User: Here is the target, a manganese transport regulator from Actinomycetota: MPAGAFERYLEVIYGITAEGREVRVKEIAAALSVSNPSVSEMVDRLVDNGFVTHDKYSHIALTPKGRRVAKGLDRKHETIKSFFINVLDVDEDVADRDACEIEHVISDETLNRLVSYLDSLSP

And here is the starting antibody Fv: VH: EVQLVESGGDLVKPGGSLKLSCAASRFRSPLLQMSWVRQTPDKRLEWVATILLVRPTQYYPDSVKGRFTISRDNAKNTLYLQMSSLRSEDTAMYYCARNDFYYMEYWGQGTSVTVSS VL: DVVMTQTPLSLPVSLGDQASISCRSSQSLDDWRGLSRMHWYLQKPGQSPKVLMYKFGFRASGVSDRFSGSGSGTDFTLKISRVEAEDLGVYFCSQTRKLRHTFGAGTKLELK

The predicted pose of the binder on its target:
């Protein structure tokens, strides 16, 4: 699966945790509109890559590595959204939707160079 | 570490003008926003102005639009709030704040403005 | 503008009590990702506000795990599992879902 799929799962897990709820396969499946087997397969890959833990009581939790990735995605979203609104004068809701999609596909290099370019235009 | 220090609060008469300053330890990232938020005597918080650091795009609520102007001087790392046509309801503690994308993460200590006859 | 309504406005407690503060918005605060753009600030006496929780349930750095948040959409709750003296002050909810940021009226947490 592409890196964006890992990220979408980590964001969902991050959000359920913030709601004060236990994270289980079926909650993730409902949030992403995918099957329980698909979620189980991805959770195993996330465990293998050190992003989550999945204990014997079926509780899923972000590791520090997983939490760092989820927080990084949040910063990407806000950066892209802010660029669209503040530089390109895009409508708030359109910018939010577009940032949500782009955050999973844009490279850190591309985004960092865009930010650096905008910084070079500042008075 | 970010430090914000406001100054320029004073007692002024209705219809008067006042310019507030906020010294910041530094302006970072061109996509950051700086804001002024006031706390009225009843302790309510009201956002009053936001400016972008990448370009001078400014936002205001209707309560102050046309009367307040937010500006910045990047060379001095200073944020300003020019207030004119002041009214008694503008009496408040004025805080400057830096938005770190989601929320006002860093707040100054505030500067007091009183509009009274 | 998005109206933020807090209840209660005053919450007298004894140290060690559980405390619960409610915040309701006039419209959904969920962004396209499903994350709510609602935050909690604590203002201790004589101080400026400081962020306590962001996006309803995430604790800011250095905030005790006695604080937890829950909710989504328009209904949010901040809970303190066991009140300590350093928790006293005024709690504000705030939304940044819209560029025109707004705040609740505050909830004063104070000793009985």
């Amino acid at each position: 699966m592409p890196a964006g799929a890992f990220e979408r799962y980590l964001e969902v897990i991050y959000g359920i945790t913030a709601e004060g709820r236990e994270v289980r396969v079926k909650e993730i499946a409902a949030a992403l509109s995918v099957s329980n087997p698909s979620v189980s397969e991805m959770v195993d890959r996330l465990v293998d890559n050190g992003f989550v833990t999945h204990d014997k009581y079926s509780h899923i939790a972000l590791t520090p590595k997983g939490r760092r990735v989820a927080k990084g995605l949040d910063r990407k979203h806000e950066t892209i959204k802010s660029f669209f609104i503040n530089v390109l004068d895009v409508d708030e809701d359109v910018a939010d939707r577009d940032a949500c999609e782009i955050e999973h596909v844009i490279s850190d290099e591309t985004l960092n160079r865009l930010v650096s370019y905008l910084d070079s235009l500042s008075p | 570490e970010v430090q914000l220090v406001e100054s320029g609060g004073d007692l002024v008469k209705p219809g008067g003008s006042l310019k507030l300053s906020c010294a910041a330890s530094r302006f970072r990232s061109p996509l950051l926003q700086m804001s002024w938020v006031r706390q009225t005597p009843d302790k309510r918080l009201e956002w009053v102005a936001t400016i972008l650091l990448v370009r001078p795009t400014q936002y205001y609520p209707d309560s102050v639009k046309g009367r307040f102007t937010i500006s910045r001087d990047n060379a001095k790392n200073t944020l300003y709030l020019q207030m004119s046509s002041l009214r008694s309801e503008d009496t408040a503690m004025y805080y400057c704040a830096r938005n770190d994308f989601y929320y006002m993460e860093y707040w100054g200590q505030g500067t007091s403005v009183t509009v009274s006859s | 503008d998005v109206v933020m309504t807090q209840t209660p406005l005053s919450l007298p407690v004894s140290l060690g009590d559980q405390a619960s503060i409610s915040c309701r918005s006039s419209q959904s605060l969920d962004d396209w990702r499903g994350l709510s753009r609602m935050h909690w600030y604590l203002q201790k006496p004589g101080q400026s506000p400081k962020v306590l929780m962001y996006k309803f349930g995430f604790r800011a750095s250095g905030v005790s795990d006695r604080f937890s948040g829950s909710g989504s959409g328009t209904d949010f709750t901040l809970k303190i599992s066991r009140v300590e003296a350093e928790d006293l002050g005024v709690y504000f909810c705030s939304q940044t879902r819209k560029l025109r940021h707004t705040f609740g009226a505050g909830t004063k947490l104070e000793l009985k």

Where does it sit on the target?

Expert: On a largely helical surface. All the structures and outcomes here come from prediction, not measurement, and numbering is sequential along each chain.

VL faces an acidic stretch of the target that includes Asp74, Glu78, Asp93 and Asp96, and it also reaches Tyr14, Ala18 and Glu19. VH lies against the target's Asn86, Val87 and Leu118, with CDR-H3 beside Arg75 and Glu78.

User: What does VH Arg55Ser, in CDR-H2, do?

Expert: It ranks far lower than the starting design, which remains the incumbent, meaning the best so far. Arg55 donates a hydrogen bond to the backbone of the target's Asn86. Serine is much shorter and uncharged, so lost reach or charge may be responsible, but the mutant cannot be placed reliably enough to tell.

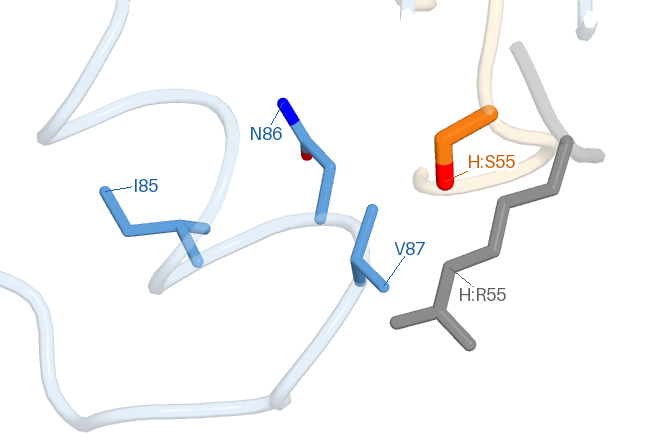
VH Arg55Ser near the target's Ile85, Asn86 and Val87, with the old side chain in gray, the new one in orange and target residues in blue. Here and below, any dashes link polar atoms that lie close in one sampled model; the discussion ignores those that don't recur across predictions.

User: And VL Arg33Asn, in CDR-L1?

Expert: The calculation strongly disfavors it, so it is dropped. Arg33 forms salt bridges with the target's Asp74 and Glu78, hydrogen bonds to His77 and lies against Cys100. The mutant has no dependable pose, but a short, neutral amide seems a poor substitute for a long cation among these carboxylates.

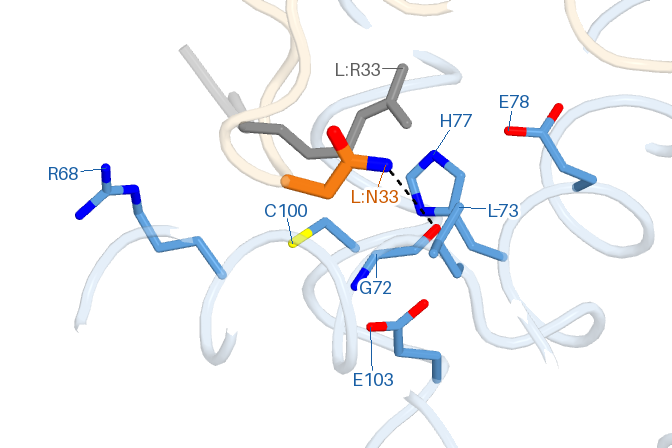
VL Arg33Asn with the target's His77, Glu78, Cys100 and Glu103.

User: How about VL Phe58Arg, in CDR-L2?

Expert: This ranks far below the incumbent too. Phe58 rests on the target's Tyr14 and Ala18, a ring and a methyl group that suit an aromatic partner. A charged side chain probably fits that patch badly, although the mutant's placement is too uncertain to show it.

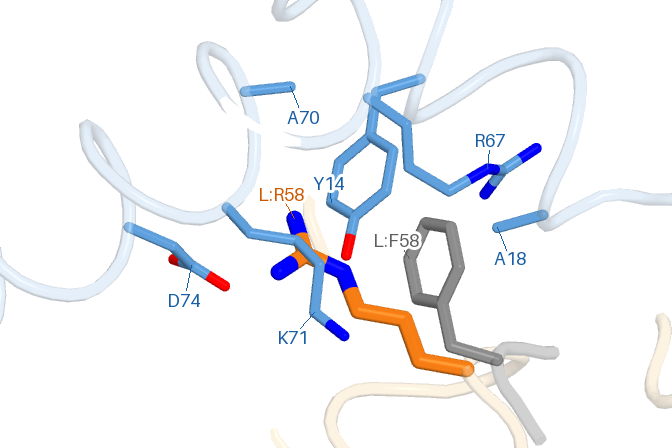
VL Phe58Arg, laid onto the earlier design's pose, near the target's Tyr14, Ala18, Lys71 and Asp74.

User: What happens with VH Val54Phe, in CDR-H2?

Expert: It ranks higher and becomes the incumbent. Valine touches only the target's Val87, whereas phenylalanine spans Val87 and Leu118. VH Leu31 also gains a backbone hydrogen bond to the target's Asn86. The likely benefit is that the larger ring covers more of a hydrophobic patch.

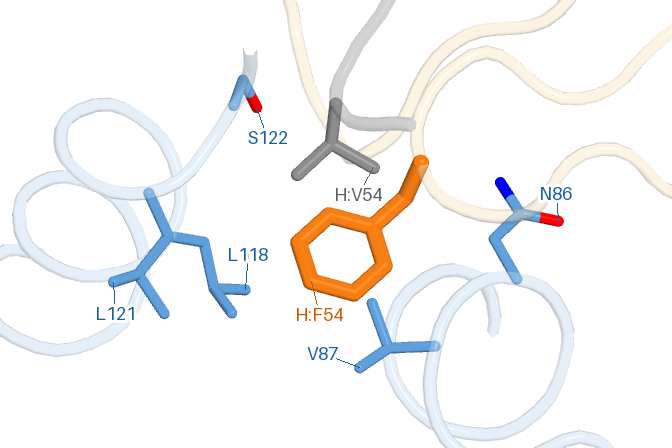
VH Val54Phe with the target's Asn86, Val87, Leu118 and Leu121.

User: With Phe54 in place, how does VL Arg33Asn fare?

Expert: Once more it ranks far lower, and arginine stays. In this incumbent, Arg33 keeps its bonds to the target's Asp74, Glu78 and His77 and also touches Glu11. The mutant again lacks a trustworthy pose, so the improved VH evidently cannot make up for the loss.

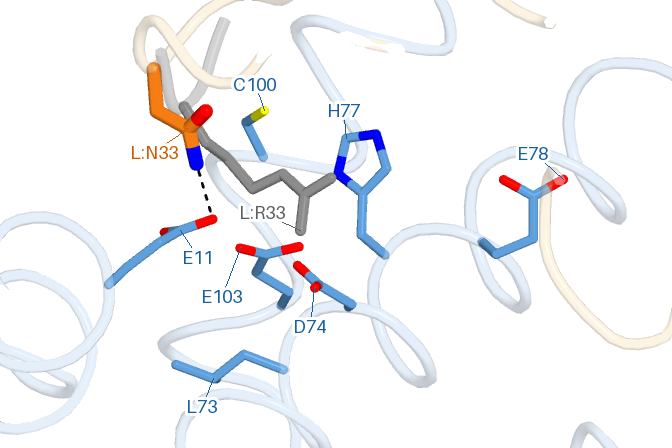
VL Arg33Asn with the target's Glu11, Asp74, His77, Glu78 and Cys100.

User: What about VH Arg28Phe/Leu52Trp, in CDR-H1 and CDR-H2?

Expert: The pair is disfavored and is not kept. Arg28 only grazes the target's Asp119 and Ser122, and phenylalanine finds no lasting partner. Trp52 lies against the target's Asn86, as leucine does, so its bulk brings no new partner either.

Elsewhere, VH Leu31 gains a backbone hydrogen bond to the target's Ser82, and VH Phe54 reaches Leu121. These contacts don't explain the decline, and neither change can be singled out.

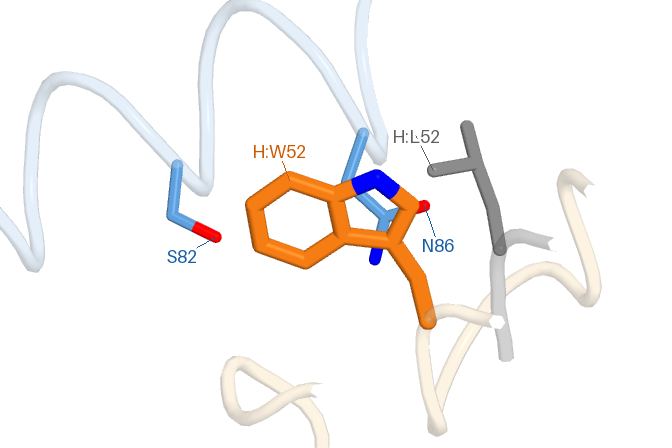
VH Leu52Trp beside the target's Ser82 and Asn86.

User: And VL Leu99Gln, in CDR-L3?

Expert: It ranks about level, so the incumbent stands. Leu99 leans on the target's Ile85 and Glu92 and makes a backbone hydrogen bond to Glu92, while glutamine hardly meets either.

VH shifts as well. Arg55 loses its backbone partners, the target's Ile85 and Asn86, and a salt bridge to Asp89. Meanwhile Leu31, Phe101 and Tyr102 gain contacts with the target's Ser82, Lys81 and Glu78, respectively. The gains and losses may cancel.

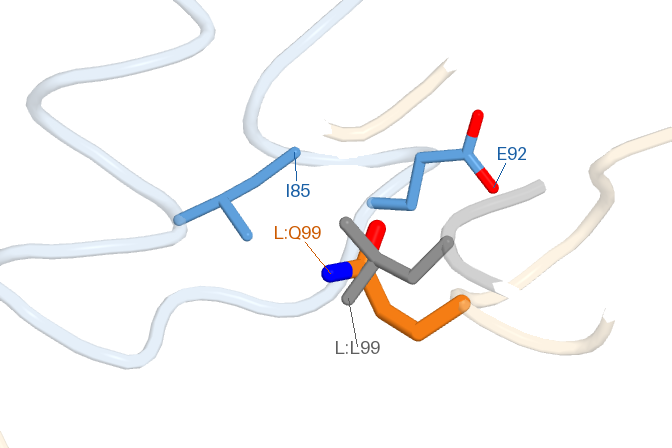
VL Leu99Gln beside the target's Ile85 and Glu92.

User: What does VL Trp32Ser/Leu35Met, both in CDR-L1, do?

Expert: The calculation favors this mutant, and both changes join Phe54 in the incumbent. Trp32 lies across the target's Asp96, Arg97 and Cys100 and hydrogen bonds to the backbone of Asp93. Serine gives up Cys100 and Asp93 but keeps the bond from its own backbone to Asp96, and adds hydrogen bonds to that residue's side chain and backbone. Met35 retains leucine's contact with the target's Tyr14 and extends to Gly15.

A small hydroxyl plausibly suits Asp96, and flexible methionine may follow the helix surface better, but their contributions can't be separated. The gain comes despite lost hydrogen bonds from VH Arg55 to the target's Ile85 and Asn86 and from VL Arg33 to His77, so those particular bonds seem dispensable.

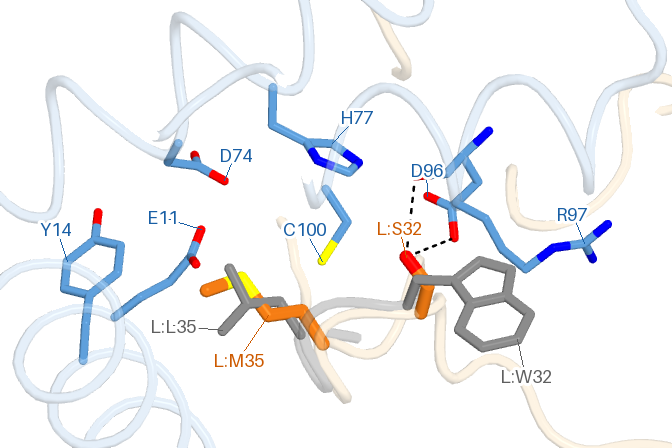
VL Trp32Ser/Leu35Met with the target's Tyr14, Asp96, Arg97 and Cys100.

User: How does VH Arg28Lys/Phe101Tyr, in CDR-H1 and CDR-H3, compare?

Expert: The ranking hardly moves, and neither change is adopted. Lys28, like arginine, just brushes the target's Asp119. Tyr101 keeps phenylalanine's packing against the target's Glu78, Thr79 and Ser82 but loses Arg75, and its hydroxyl gains no hydrogen bond. Both swaps preserve the side chain's general character, which may be why little happens.

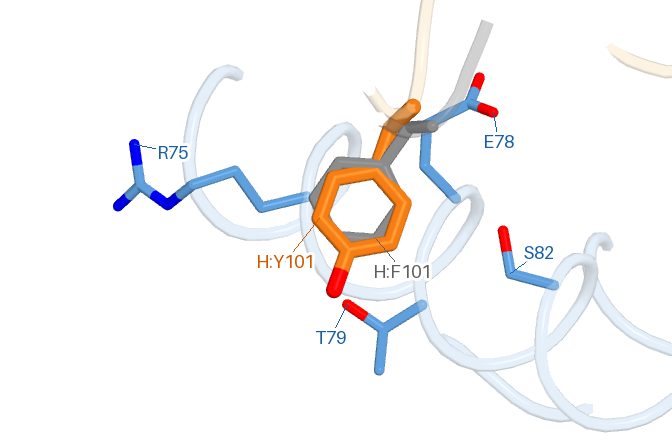
VH Phe101Tyr with the target's Arg75, Glu78, Thr79 and Ser82.

User: What about VH Leu31Tyr/VL Arg97Asn, in CDR-H1 and CDR-L3?

Expert: This mutant falls far below the incumbent and is set aside. Leu31 nestles against the target's Ser82, Phe83, Val115 and Leu118. Tyrosine keeps the backbone bond to Asn86 but packs against only Thr79 and Ser82, leaving the hydrophobic residues. Asn97 loses arginine's salt bridge to the target's Asp93 and merely skims Glu92.

VL Arg37 and Lys98 gain salt bridges to the target's Glu92 and Asp91, but VH Pro30, VH Phe101 and VL Arg33 each lose some packing. A poorly fitting ring, the missing charge or both could account for the drop.

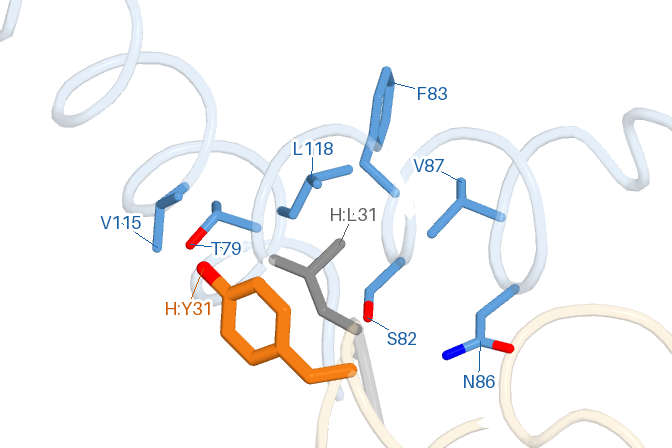
VH Leu31Tyr with the target's Thr79, Ser82, Phe83, Val115 and Leu118.

User: And VL Met38Leu, in CDR-L1?

Expert: The calculation is essentially indifferent, and methionine stays. Neither side chain makes sustained contact with the target, so exchanging one hydrophobic residue for another presumably leaves the interface alone.

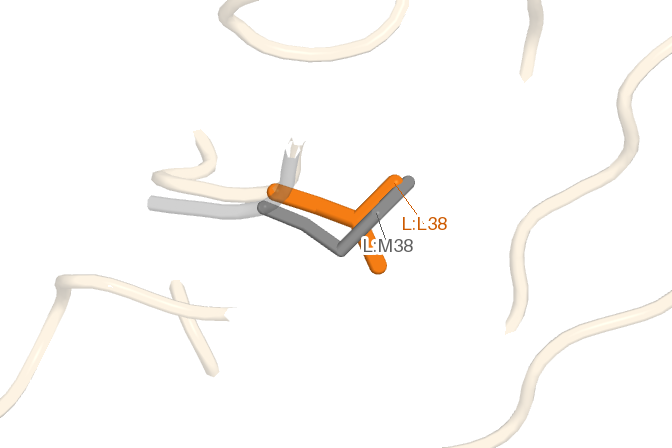
VL Met38Leu, with no target residue close enough to be drawn.

User: What does VL Phe56Val, in CDR-L2, do?

Expert: It ranks higher, and Val56 is carried into the incumbent. Phenylalanine presses against the target's Ala18 and Glu19, which valine scarcely reaches. However, neighboring VL Gly57 gains a backbone-to-backbone hydrogen bond with Ala18. Removing the ring may let the loop settle closer, trading side-chain packing for main-chain pairing.

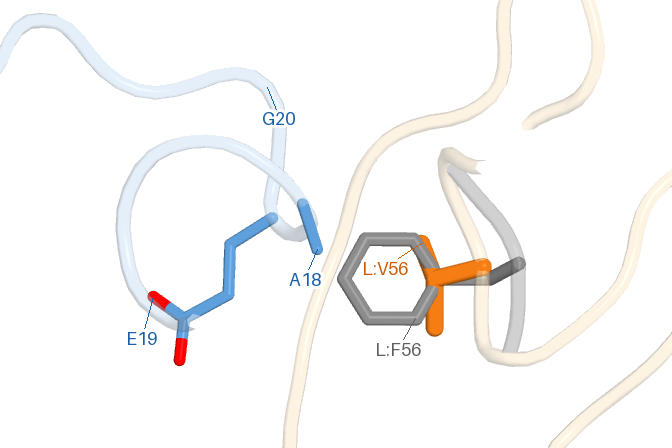
VL Phe56Val near the target's Ala18, Glu19 and Gly20.

User: How about VH Leu53Ala/VL Asp31Leu, in CDR-H2 and CDR-L1?

Expert: It is heavily disfavored, leaving the incumbent as it is. VH position 53 has no consistent target contact with either residue. VL Asp31 sits near the target's Glu78 and Asp96, an apparent repulsion that leucine replaces with packing against Asp96.

Yet VL Ser32 loses its hydrogen bond to the backbone of the target's Asp96 and its contact with Arg97, though VH Leu31 gains a backbone bond to Ser82. Asp31 may help shape CDR-L1, or Leu53 may support CDR-H2. The pair can't distinguish these possibilities.

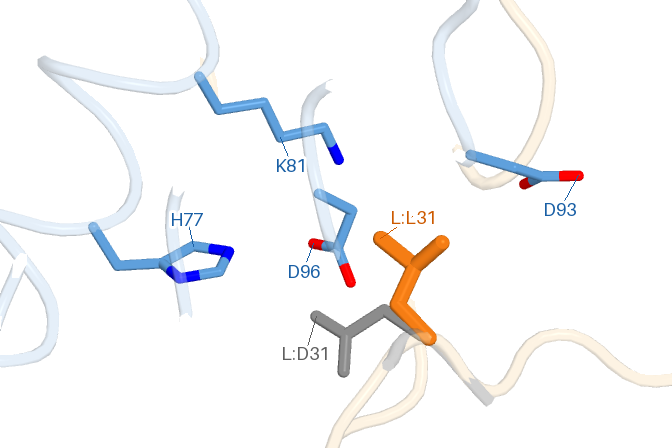
VL Asp31Leu with the target's His77, Lys81, Asp93 and Asp96.

User: And VH Leu53Ala/VL Arg33Asn?

Expert: That ranks much lower and is not kept. Ala53 again stays clear of the target. Asn33 hydrogen bonds to the target's Glu11, His77 and Glu103, but arginine's salt bridges to Glu11, Asp74 and Glu78 are gone. VL Ser32 also loses its bond to the Asp96 backbone, among other shifts in both chains.

Leu53Ala may contribute, but Arg33Asn alone is strongly disfavored in earlier backgrounds. Neutral hydrogen bonds apparently cannot replace the charge here.

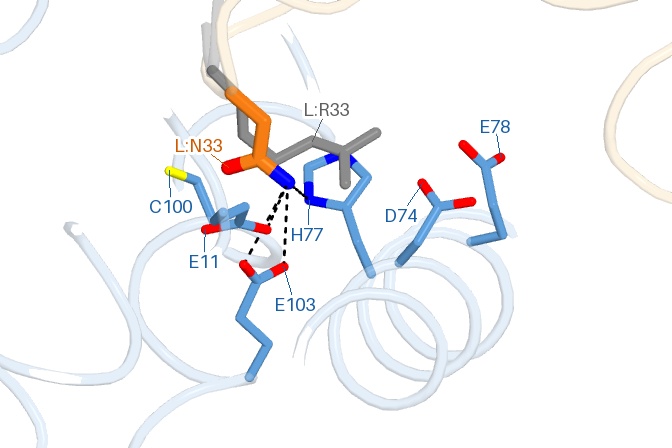
VL Arg33Asn with the target's Glu11, Asp74, His77, Glu78 and Glu103.

User: Which design is best overall?

Expert: The one carrying VH Val54Phe and VL Trp32Ser/Leu35Met/Phe56Val. It ranks far above the start and has a confidently predicted interface, though whether it really binds is unknown.

Its sequence is: VH: EVQLVESGGDLVKPGGSLKLSCAASRFRSPLLQMSWVRQTPDKRLEWVATILLFRPTQYYPDSVKGRFTISRDNAKNTLYLQMSSLRSEDTAMYYCARNDFYYMEYWGQGTSVTVSS VL: DVVMTQTPLSLPVSLGDQASISCRSSQSLDDSRGMSRMHWYLQKPGQSPKVLMYKVGFRASGVSDRFSGSGSGTDFTLKISRVEAEDLGVYFCSQTRKLRHTFGAGTKLELK

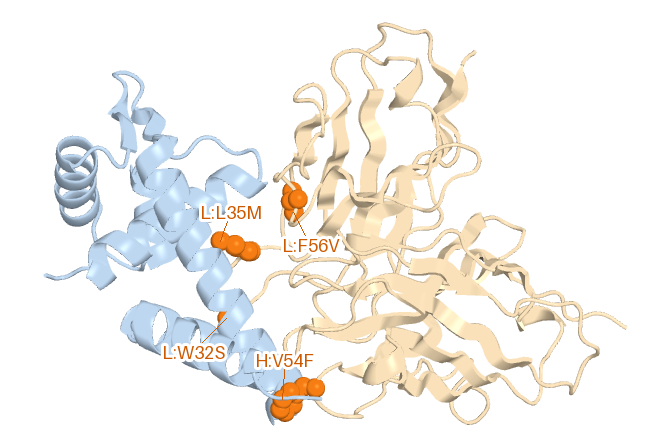
The whole final complex, with the target in pale blue, the binder in pale orange and side chains that differ from the start as orange spheres.

User: So what does this target want from a binder?

Expert: The predictions favor positive charge at its acidic surface, most clearly VL Arg33 among the target's Glu11, Asp74 and Glu78. VL Arg37, Lys55 and Arg97 add salt bridges to Glu78, Asp74 and Asp93. They also favor keeping VH Arg55 near the target's Val87 and Asp89.

For packing, they favor aromatic rings at VH 54, against the target's Val87 and Leu118, and at VL 58, against Tyr14 and Ala18. VH Leu31 fits beside the target's Phe83 and Val115, while either Phe or Tyr appears to serve at VH 101. A small side chain is favored at VL 56, where the adjacent backbone can pair with the target's Ala18. Serine at VL 32, by the target's Asp96, and methionine at VL 35, by Gly15, are favored as a pair.

The clearest changes to avoid are asparagine at VL 33, serine at VH 55 and arginine at VL 58. On evidence from paired changes only, the predictions also counsel against enlarging VH 31 or 52, shrinking VH 53, or removing the charge at VL 97 or VL 31, even though the latter looks repulsive.